The binder covers a surface of a bacterial HIT domain-containing protein where an exposed strand runs beside a group of helices, with loops at the rim. The binder, a 74-residue miniprotein, pairs its own strand with the target's and rests its third helix against the helical patch.

Target sequence: MRNQGCLFCKIVEGSEPSVKVTETKEFLVIKNKFPKAPIHVLVLDKKHREKTDTMEGKYSKECYWDKMMAAVYEAIKHLGLDKTGYKMINNGAGYHHFDHQHVHIMGGSKVEPGGPS

Starting binder sequence: QPRKFTWERARRIFGDGDPEARRLLEEIRELLRRIREAQGGRHVIEFTDADNMRARLREMRAMLRSFLRILLAQ

The two are predicted to dock like this:
Amino acid sequence: MRNQGCLFCKIVEGSEPSVKVTETKEFLVIKNKFPKAPIHVLVLDKKHREKTDTMEGKYSKECYWDKMMAAVYEAIKHLGLDKTGYKMINNGAGYHHFDHQHVHIMGGSKVEPGGPS
Amino acid sequence: QPRKFTWERARRIFGDGDPEARRLLEEIRELLRRIREAQGGRHVIEFTDADNMRARLREMRAMLRSFLRILLAQ
């Protein structure tokens, strides 16, 4: 299951092309290939840790969310979105093609990205 | 298609018979309010989750606590 066809693992390892925006020790920030806003990036876990496991507390002893939220905020600040506005989306398990944990950040528009919440 | 997390859906799933889930939902709601205030109202945090299990509510709370802590440290 791990690494078998996981696109995000290939991106992190460098065997799949991507446009890097910034990174922290454990998280990589890349441009979304199919953006839905003028700025649309993904904050990827550098390890293959899945949405089911992360959302059910498997890594809580490792301070997972502290580290990931720091990477999310670093991306927001790096992109100036703390001043202009942003939407952060954490899609739950079972609603996507990849279980590898990642968070969307969108912005760069005066209207809410992807329409009103 | 997954639906956005909403208070109405969460209340329907957990109901009045789960006091811990109710407390977690109240804490999540308050954390979202504090985050919105800390960021000046131009910021949206959205969850989409097919299953609103109690364990996931605890992790949503942990995520929001972490984010709020980072915001307040700025």
């Amino acid at each position: 299951m791990r690494n078998q066809g996981c696109l995000f693992c290939k991106i992190v390892e460098g065997s799949e092309p991507s446009v890097k925006v910034t990174e922290t020790k454990e998280f990589l920030v890349i441009k979304n290939k199919f953006p839905k806003a003028p700025i649309h990036v993904l904050v990827l876990d550098k390890k293959h840790r899945e949405k089911t496991d992360t959302m059910e507390g498997k890594y809580s002893k490792e301070c997972y969310w502290d580290k990931m939220m720091a990477a999310v905020y670093e991306a927001i600040k790096h992109l100036g979105l703390d001043k202009t506005g942003y939407k952060m989306i954490n899609n739950g398990a079972g609603y996507h093609h990849f279980d590898h944990q990642h968070v969307h950040i969108m912005g760069g528009s005066k209207v809410e990205p992807g329409g009103p919440s | 298609q997954p639906r956005k997390f909403t208070w109405e859906r969460a209340r329907r799933i957990f109901g009045d018979g789960d006091p811990e889930a109710r407390r977690l939902l109240e804490e999540i709601r308050e954390l979202l309010r504090r985050i919105r205030e800390a960021q000046g109202g131009r910021h949206v945090i959205e969850f989409t989750d097919a299953d609103n299990m109690r364990a996931r509510l605890r992790e949503m709370r942990a995520m929001l606590r972490s984010f709020l802590r980072i915001l307040l440290a700025q």

All structures and binding outcomes here are computational estimates, and none has been measured.

At the start, binder residues R42, V44, E46 and T48 form backbone hydrogen bonds along the target from Y86 to G92. On the third helix, M63, F67 and I70 meet a hydrophobic surface that includes the target's W65, M69 and Y73. Every change is made in the binder, and each candidate is compared with the best design so far.

What happens with Q1E, A50L and A62V together? Predicted affinity stays about the same. Position 1 loses a faint contact with target Y95, and L50, in a loop, only grazes target M55. On the third helix, V62 settles against target W65, but binder S66 loses its contact with that ring and its hydrogen bond to the backbone of target D66. The starting design stays.

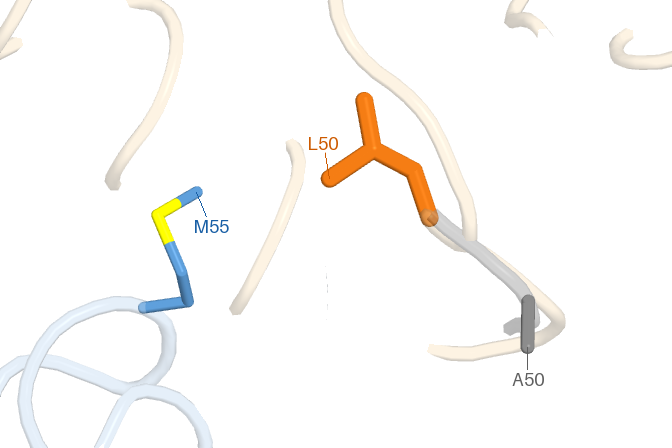
A50L is shown near target M55, with the old binder laid onto the new pose, the old side chain gray, the new one orange and the target blue. Throughout, dashed lines are the polar contacts of just the one model drawn; the text follows the consensus of the predictions, so the two can differ.

How does a candidate with R42I, M63D and S66R fare? It is expected to be a far weaker binder, and no reliable pose emerges. Binder M63 and S66 normally lie against target W65 and M69, so charges here may be costly to bury. Loop residue R42 bonds to target Y86 through its backbone, which isoleucine could also do, but the effects cannot be separated.

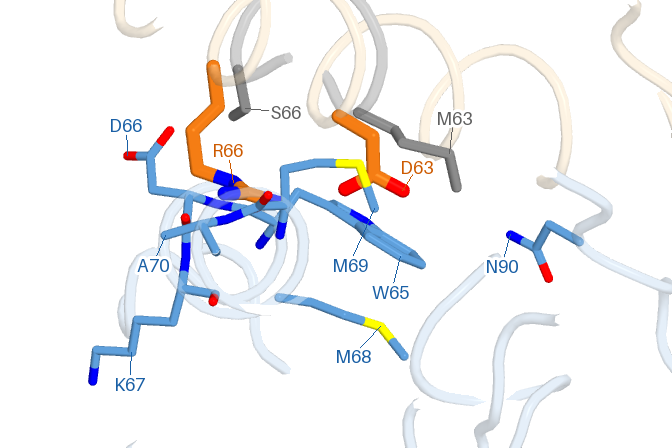
S66R and M63D are laid onto the earlier pose beside target W65, D66 and M69.

What about F67D and I70P, further along that helix? Computed binding goes down sharply, leaving the binder's placement uncertain. F67 ordinarily sits among target M69, Y73, I76, Y86 and M88, while I70 covers target M69, A70 and Y73. Aspartate would put a charge into this oily patch, and proline may distort the helix.

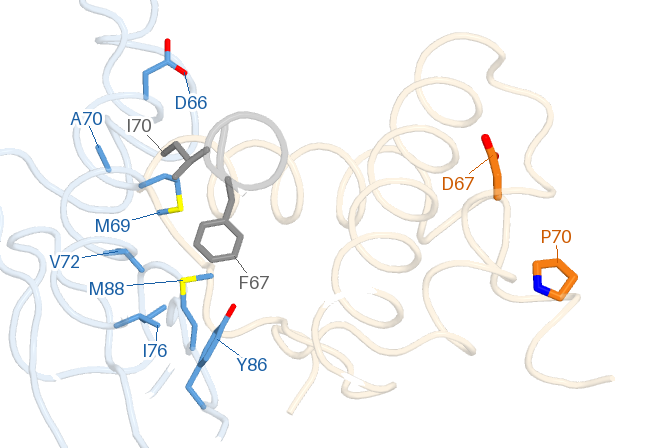
F67D and I70P are overlaid on the earlier pose near target M69, A70, I76, Y86 and M88.

Do R56F and L71F, both on the third helix, make a difference? The modelled interface is about as good as before. F56 still touches target M55 but gives up the salt bridge to target E56. F71 keeps leucine's contact with target Y73, while binder F67 loses its own. Neither change is kept.

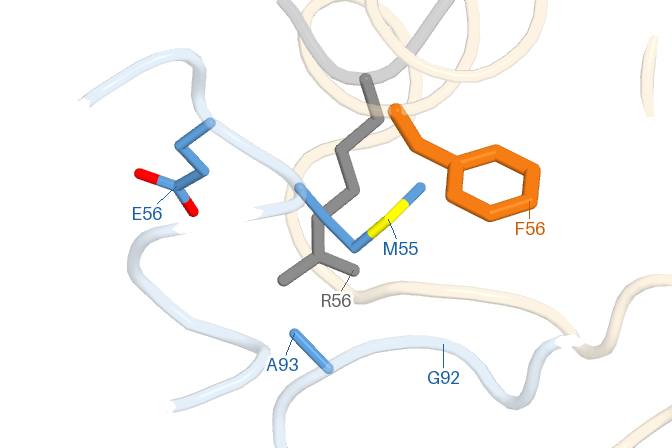
R56F is shown with target M55, E56, G92 and A93.

What follows from I45K and E46D in the binder's strand? The pair is predicted to destabilize the complex severely, and no dependable pose is found. Lysine replaces a hydrophobic side chain that rests on target M88. Aspartate shortens a residue that leans on target I89 and pairs with the backbone of target M88 and N90. Either could plausibly unsettle the strand pairing.

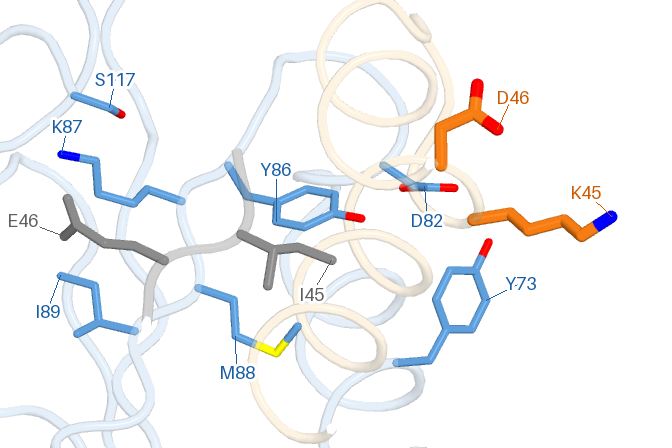
E46D and I45K are placed on the earlier pose along target Y86, K87, M88 and I89.

How do P2L and K4L affect the design? Computed binding holds roughly level. The binder's opening loop loses a glancing contact with target Y95 and a contact with target S117, but it also stops holding a positive charge near target K87. These effects may cancel, or may simply be small.

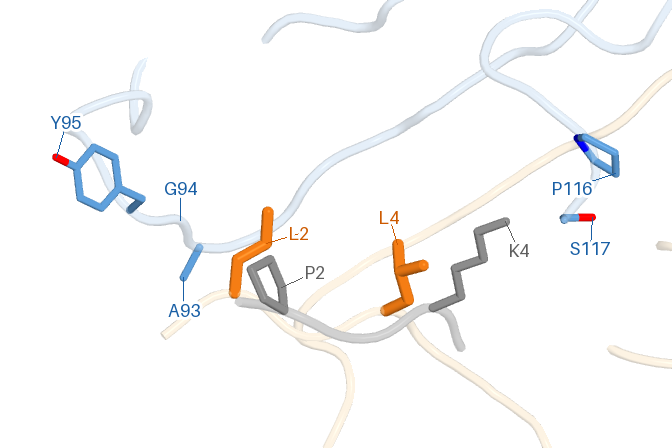
K4L and P2L appear with target Y95, P116 and S117.

What does H43A do on its own? Predicted affinity increases. Alanine rests on target Y86 as histidine did, and the neighboring binder R42 now lies against target K83 and G85. The smaller side chain seems to let this end of the strand fit more closely. H43A is carried forward.

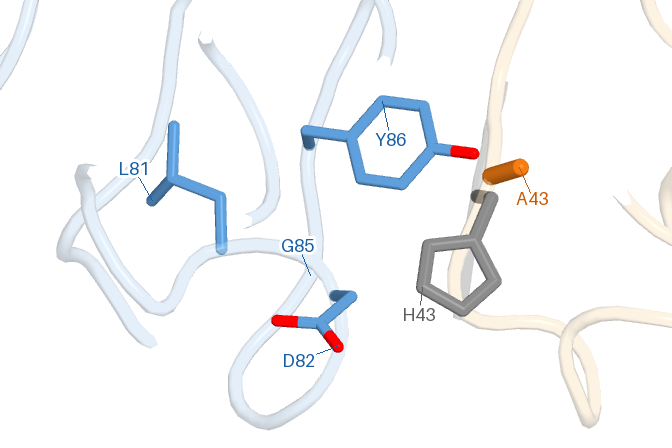
H43A is shown beside target L81, D82, G85 and Y86.

And V44L, one step along the strand? Predicted affinity is essentially unchanged. Leucine preserves the backbone bonds to target Y86 and M88 and the packing against target K87 and E112. Binder K4 gains a contact with target S117, while binder T48 loses a hydrogen bond to target G92. Valine stays.

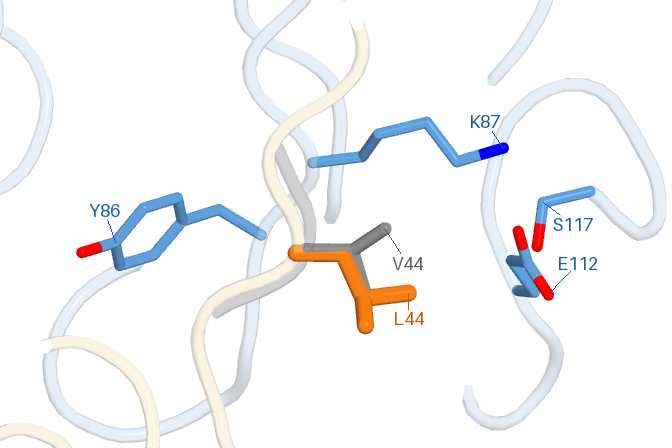
V44L is drawn with target Y86, K87, E112 and S117.

Where do I45P, L71V and Q74S lead? This candidate is expected to bind about equally well and is set aside. P45 still touches target M88, V71 and S74 still touch target Y73, and binder Q39 adds a hydrogen bond to that tyrosine. Proline often disrupts strands, but position 45 makes no backbone bond to the target, which may explain the tolerance.

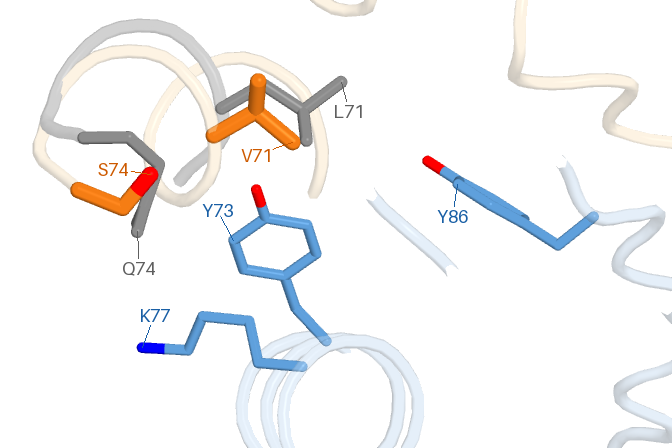
Q74S and L71V are shown near target Y73, K77 and Y86.

What is the effect of S66A? Computed binding hardly moves. Alanine loses serine's hydrogen bonds to target D66 but still fits against target W65, D66 and M69. Elsewhere, binder K4 reaches target S117 and binder Q39 bonds to target Y73. The hydroxyl appears dispensable, though serine is retained.

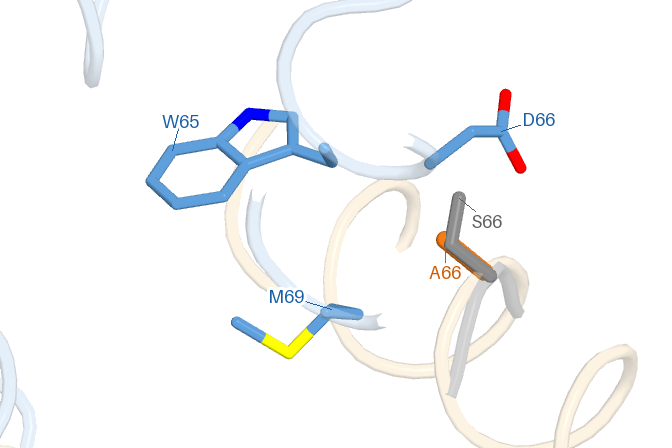
S66A is shown against target W65, D66 and M69.

How does the complex respond to I45S, R56D and E59I? The modelled interface deteriorates greatly, with no trustworthy pose. Serine offers target M88 little hydrophobic surface, and aspartate puts a like charge where arginine paired with target E56. Isoleucine cannot make glutamate's hydrogen bond to target W65. Any of these might contribute.

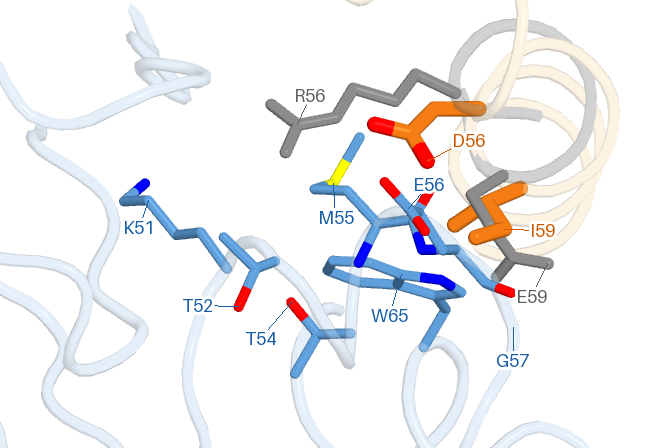
E59I and R56D are superimposed on the earlier pose near target M55, E56, G57 and W65.

Does E46Q, which removes a charge from the strand, matter? Predicted affinity remains similar, so glutamate stays. The salt bridge to target K87 becomes a hydrogen bond and the bond to target S117 disappears, but so does the like-charge approach to target E112. Backbone pairing with target M88 and N90 persists, suggesting an even trade around an intact strand.

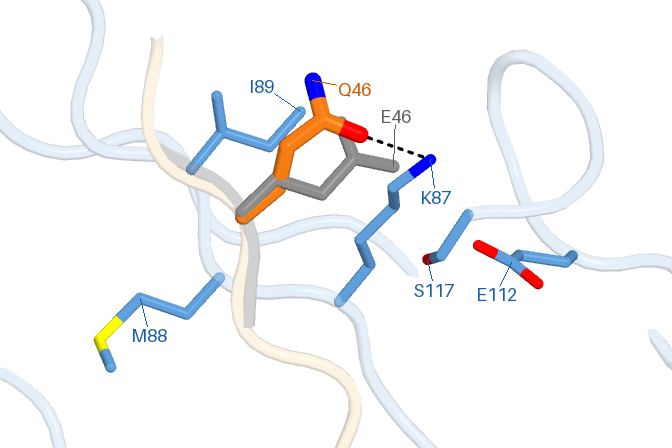
E46Q appears with target K87, I89, E112 and S117.

What comes of Q39W and A50Y? The complex is predicted to be about as stable as before. W39, on the second helix, keeps a hydrogen bond to target Y86 and spreads onto target Y73, I76 and D82. Y50 leaves target G92 for target M55 and N90. Binder R42, however, loses its packing against target K83 and G85, perhaps offsetting the added contacts. Neither change is kept.

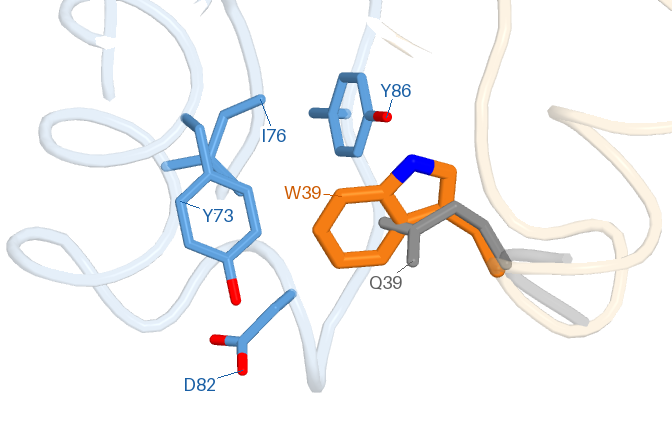
Q39W is shown among target Y73, I76, D82 and Y86.

What if Q1F, E59Q and S66F are combined? Computed binding goes down. Position 1 still only brushes target Y95, and Q59 keeps glutamate's contacts. F66, though, loses the packing against target W65 and M69 and the hydrogen bonds to target D66, and binder R69 loses its salt bridge to that aspartate. Excess bulk at position 66 is the likeliest cause, although it is not isolated.

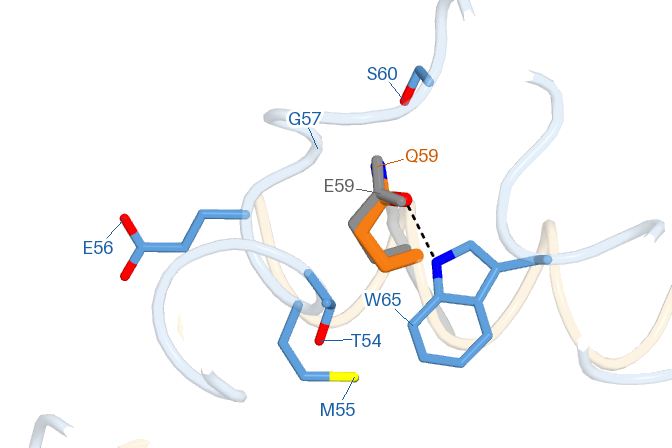
E59Q is drawn with target M55, E56, G57 and W65.

How do Q1E, R42S and I70D compare with the best design so far? They are predicted to destabilize the complex. S42 keeps the backbone bond to target Y86 but loses arginine's contacts with target D82, K83 and G85. D70 touches target Y73 but no longer target M69 or A70, nonpolar neighbors that probably suit isoleucine better. E1 gives up only a marginal contact with target Y95.

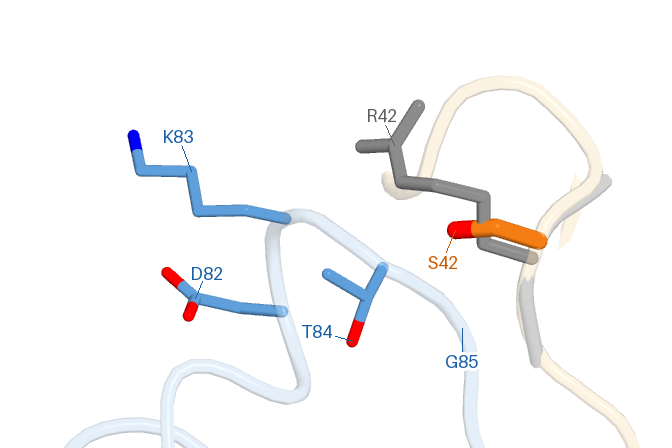
R42S is shown beside target D82, K83, T84 and G85.

What happens with W7F in the first helix and N52H in a loop? The candidate is expected to be a stronger binder, and both changes are carried forward. Neither position touches the target steadily, before or after. Binder D49 now meets target G92 and binder M53 meets target E56, hinting at a shifted loop, but direct contacts do not explain the result.

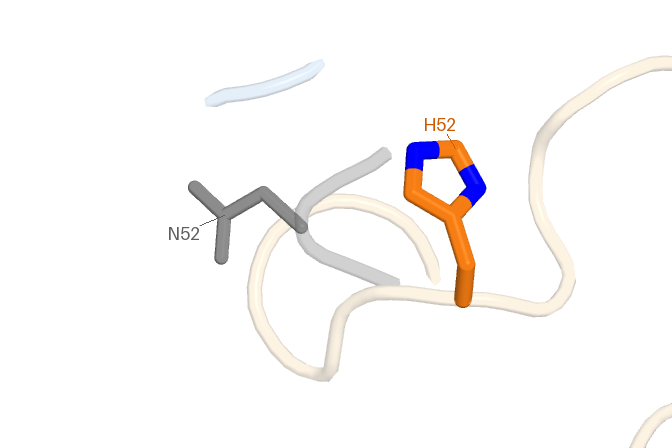
N52H is shown with the old binder laid onto the new pose and no target residue close enough to draw.

How does S66A behave in this new setting? Once more, predicted affinity is little changed. Alanine keeps the packing against target W65, D66 and M69 without serine's hydrogen bonds, which suggests that small size counts for more here than polarity. Serine remains.

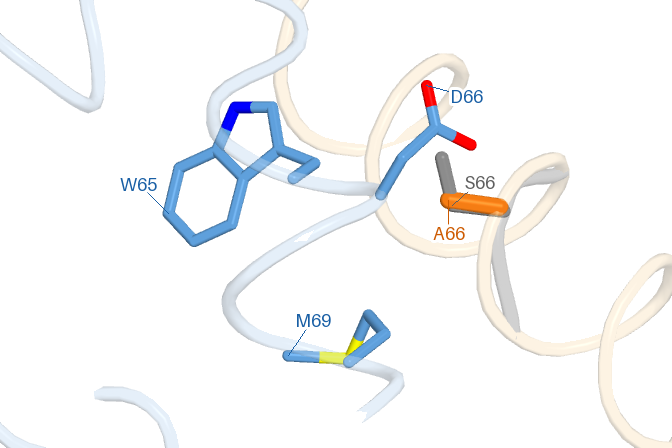
S66A is drawn beside target W65, D66 and M69.

What do Q39S, D51P and the reversal H52N bring? The modelled interface improves, and all three are kept. S39 loses the hydrogen bond to target Y86 and scarcely reaches it. In the loop, P51 gains a contact with target G94, N52 bonds to target E56 and A50 meets target G92, while the recent D49 and M53 contacts vanish. Proline may steady a favorable loop shape, but no single change can be credited.

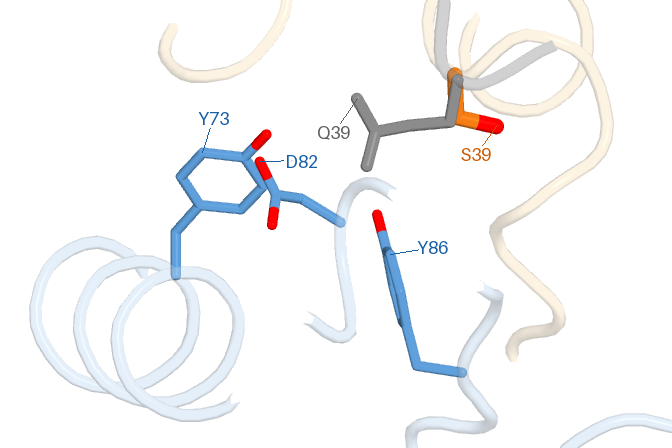
Q39S is shown near target Y73, D82 and Y86.

What does R42Y do? Predicted affinity decreases. Tyrosine keeps the backbone bond to target Y86, lies along target K83, T84 and G85, and bonds to the backbone of K83 instead of D82. Further along, binder T48 loses its hydrogen bonds to target N90 and N91, and binder E46 loses its bond to target S117. Accommodating the ring at one end may loosen the strand at the other.

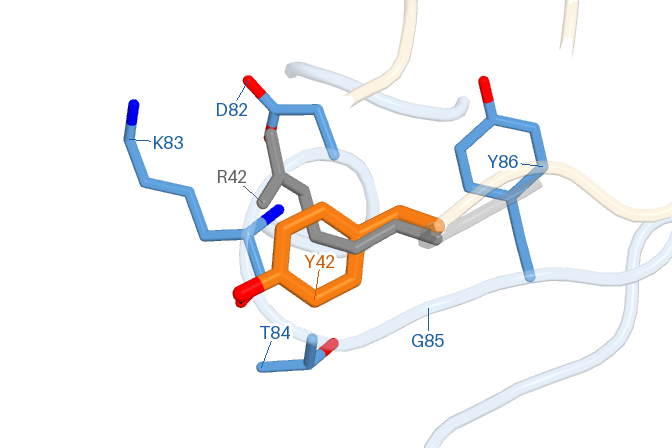
R42Y appears with target D82, K83, T84, G85 and Y86.

The best design overall carries W7F, Q39S, H43A and D51P, and it is expected to be a far stronger binder than the start.

Final binder sequence: QPRKFTFERARRIFGDGDPEARRLLEEIRELLRRIREASGGRAVIEFTDAPNMRARLREMRAMLRSFLRILLAQ

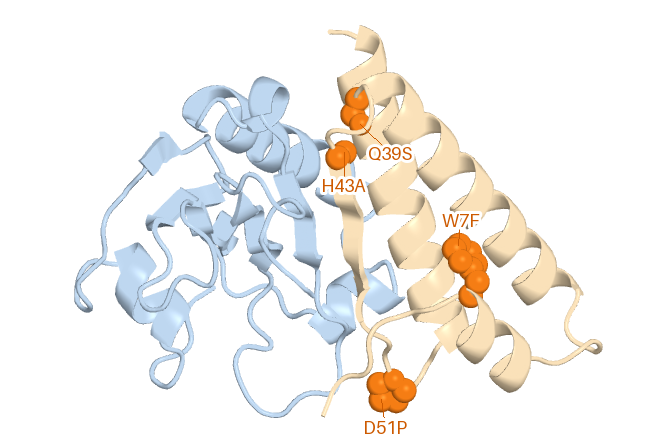
The whole final complex is shown with the target pale blue, the binder pale orange and the side chains that differ from the start as orange spheres.

Against this target, the predictions favor a strand whose backbone at binder positions 42, 44, 46 and 48 pairs with target Y86, M88 and N90. They prefer arginine to tyrosine at 42 and alanine to histidine at 43, the latter being the only gain traced to a single change. Position 44 accepts valine or leucine, 45 appears to need a nonpolar side chain against target M88, and 46 accepts glutamate or glutamine. Proline at 51, serine at 39 and phenylalanine at 7 are supported only in combinations.

On the third helix, the predictions favor hydrophobic side chains at 63, 67 and 70 around target M69, a small one at 66, and a hydrogen-bonding glutamate or glutamine at 59. Extra bulk at 39, 50 or 71 brings no evident benefit. Judging from candidates with several changes at once, the things to avoid are charges at 63, 67 or 70, proline within this helix, a large residue at 66 and a polar one at 45.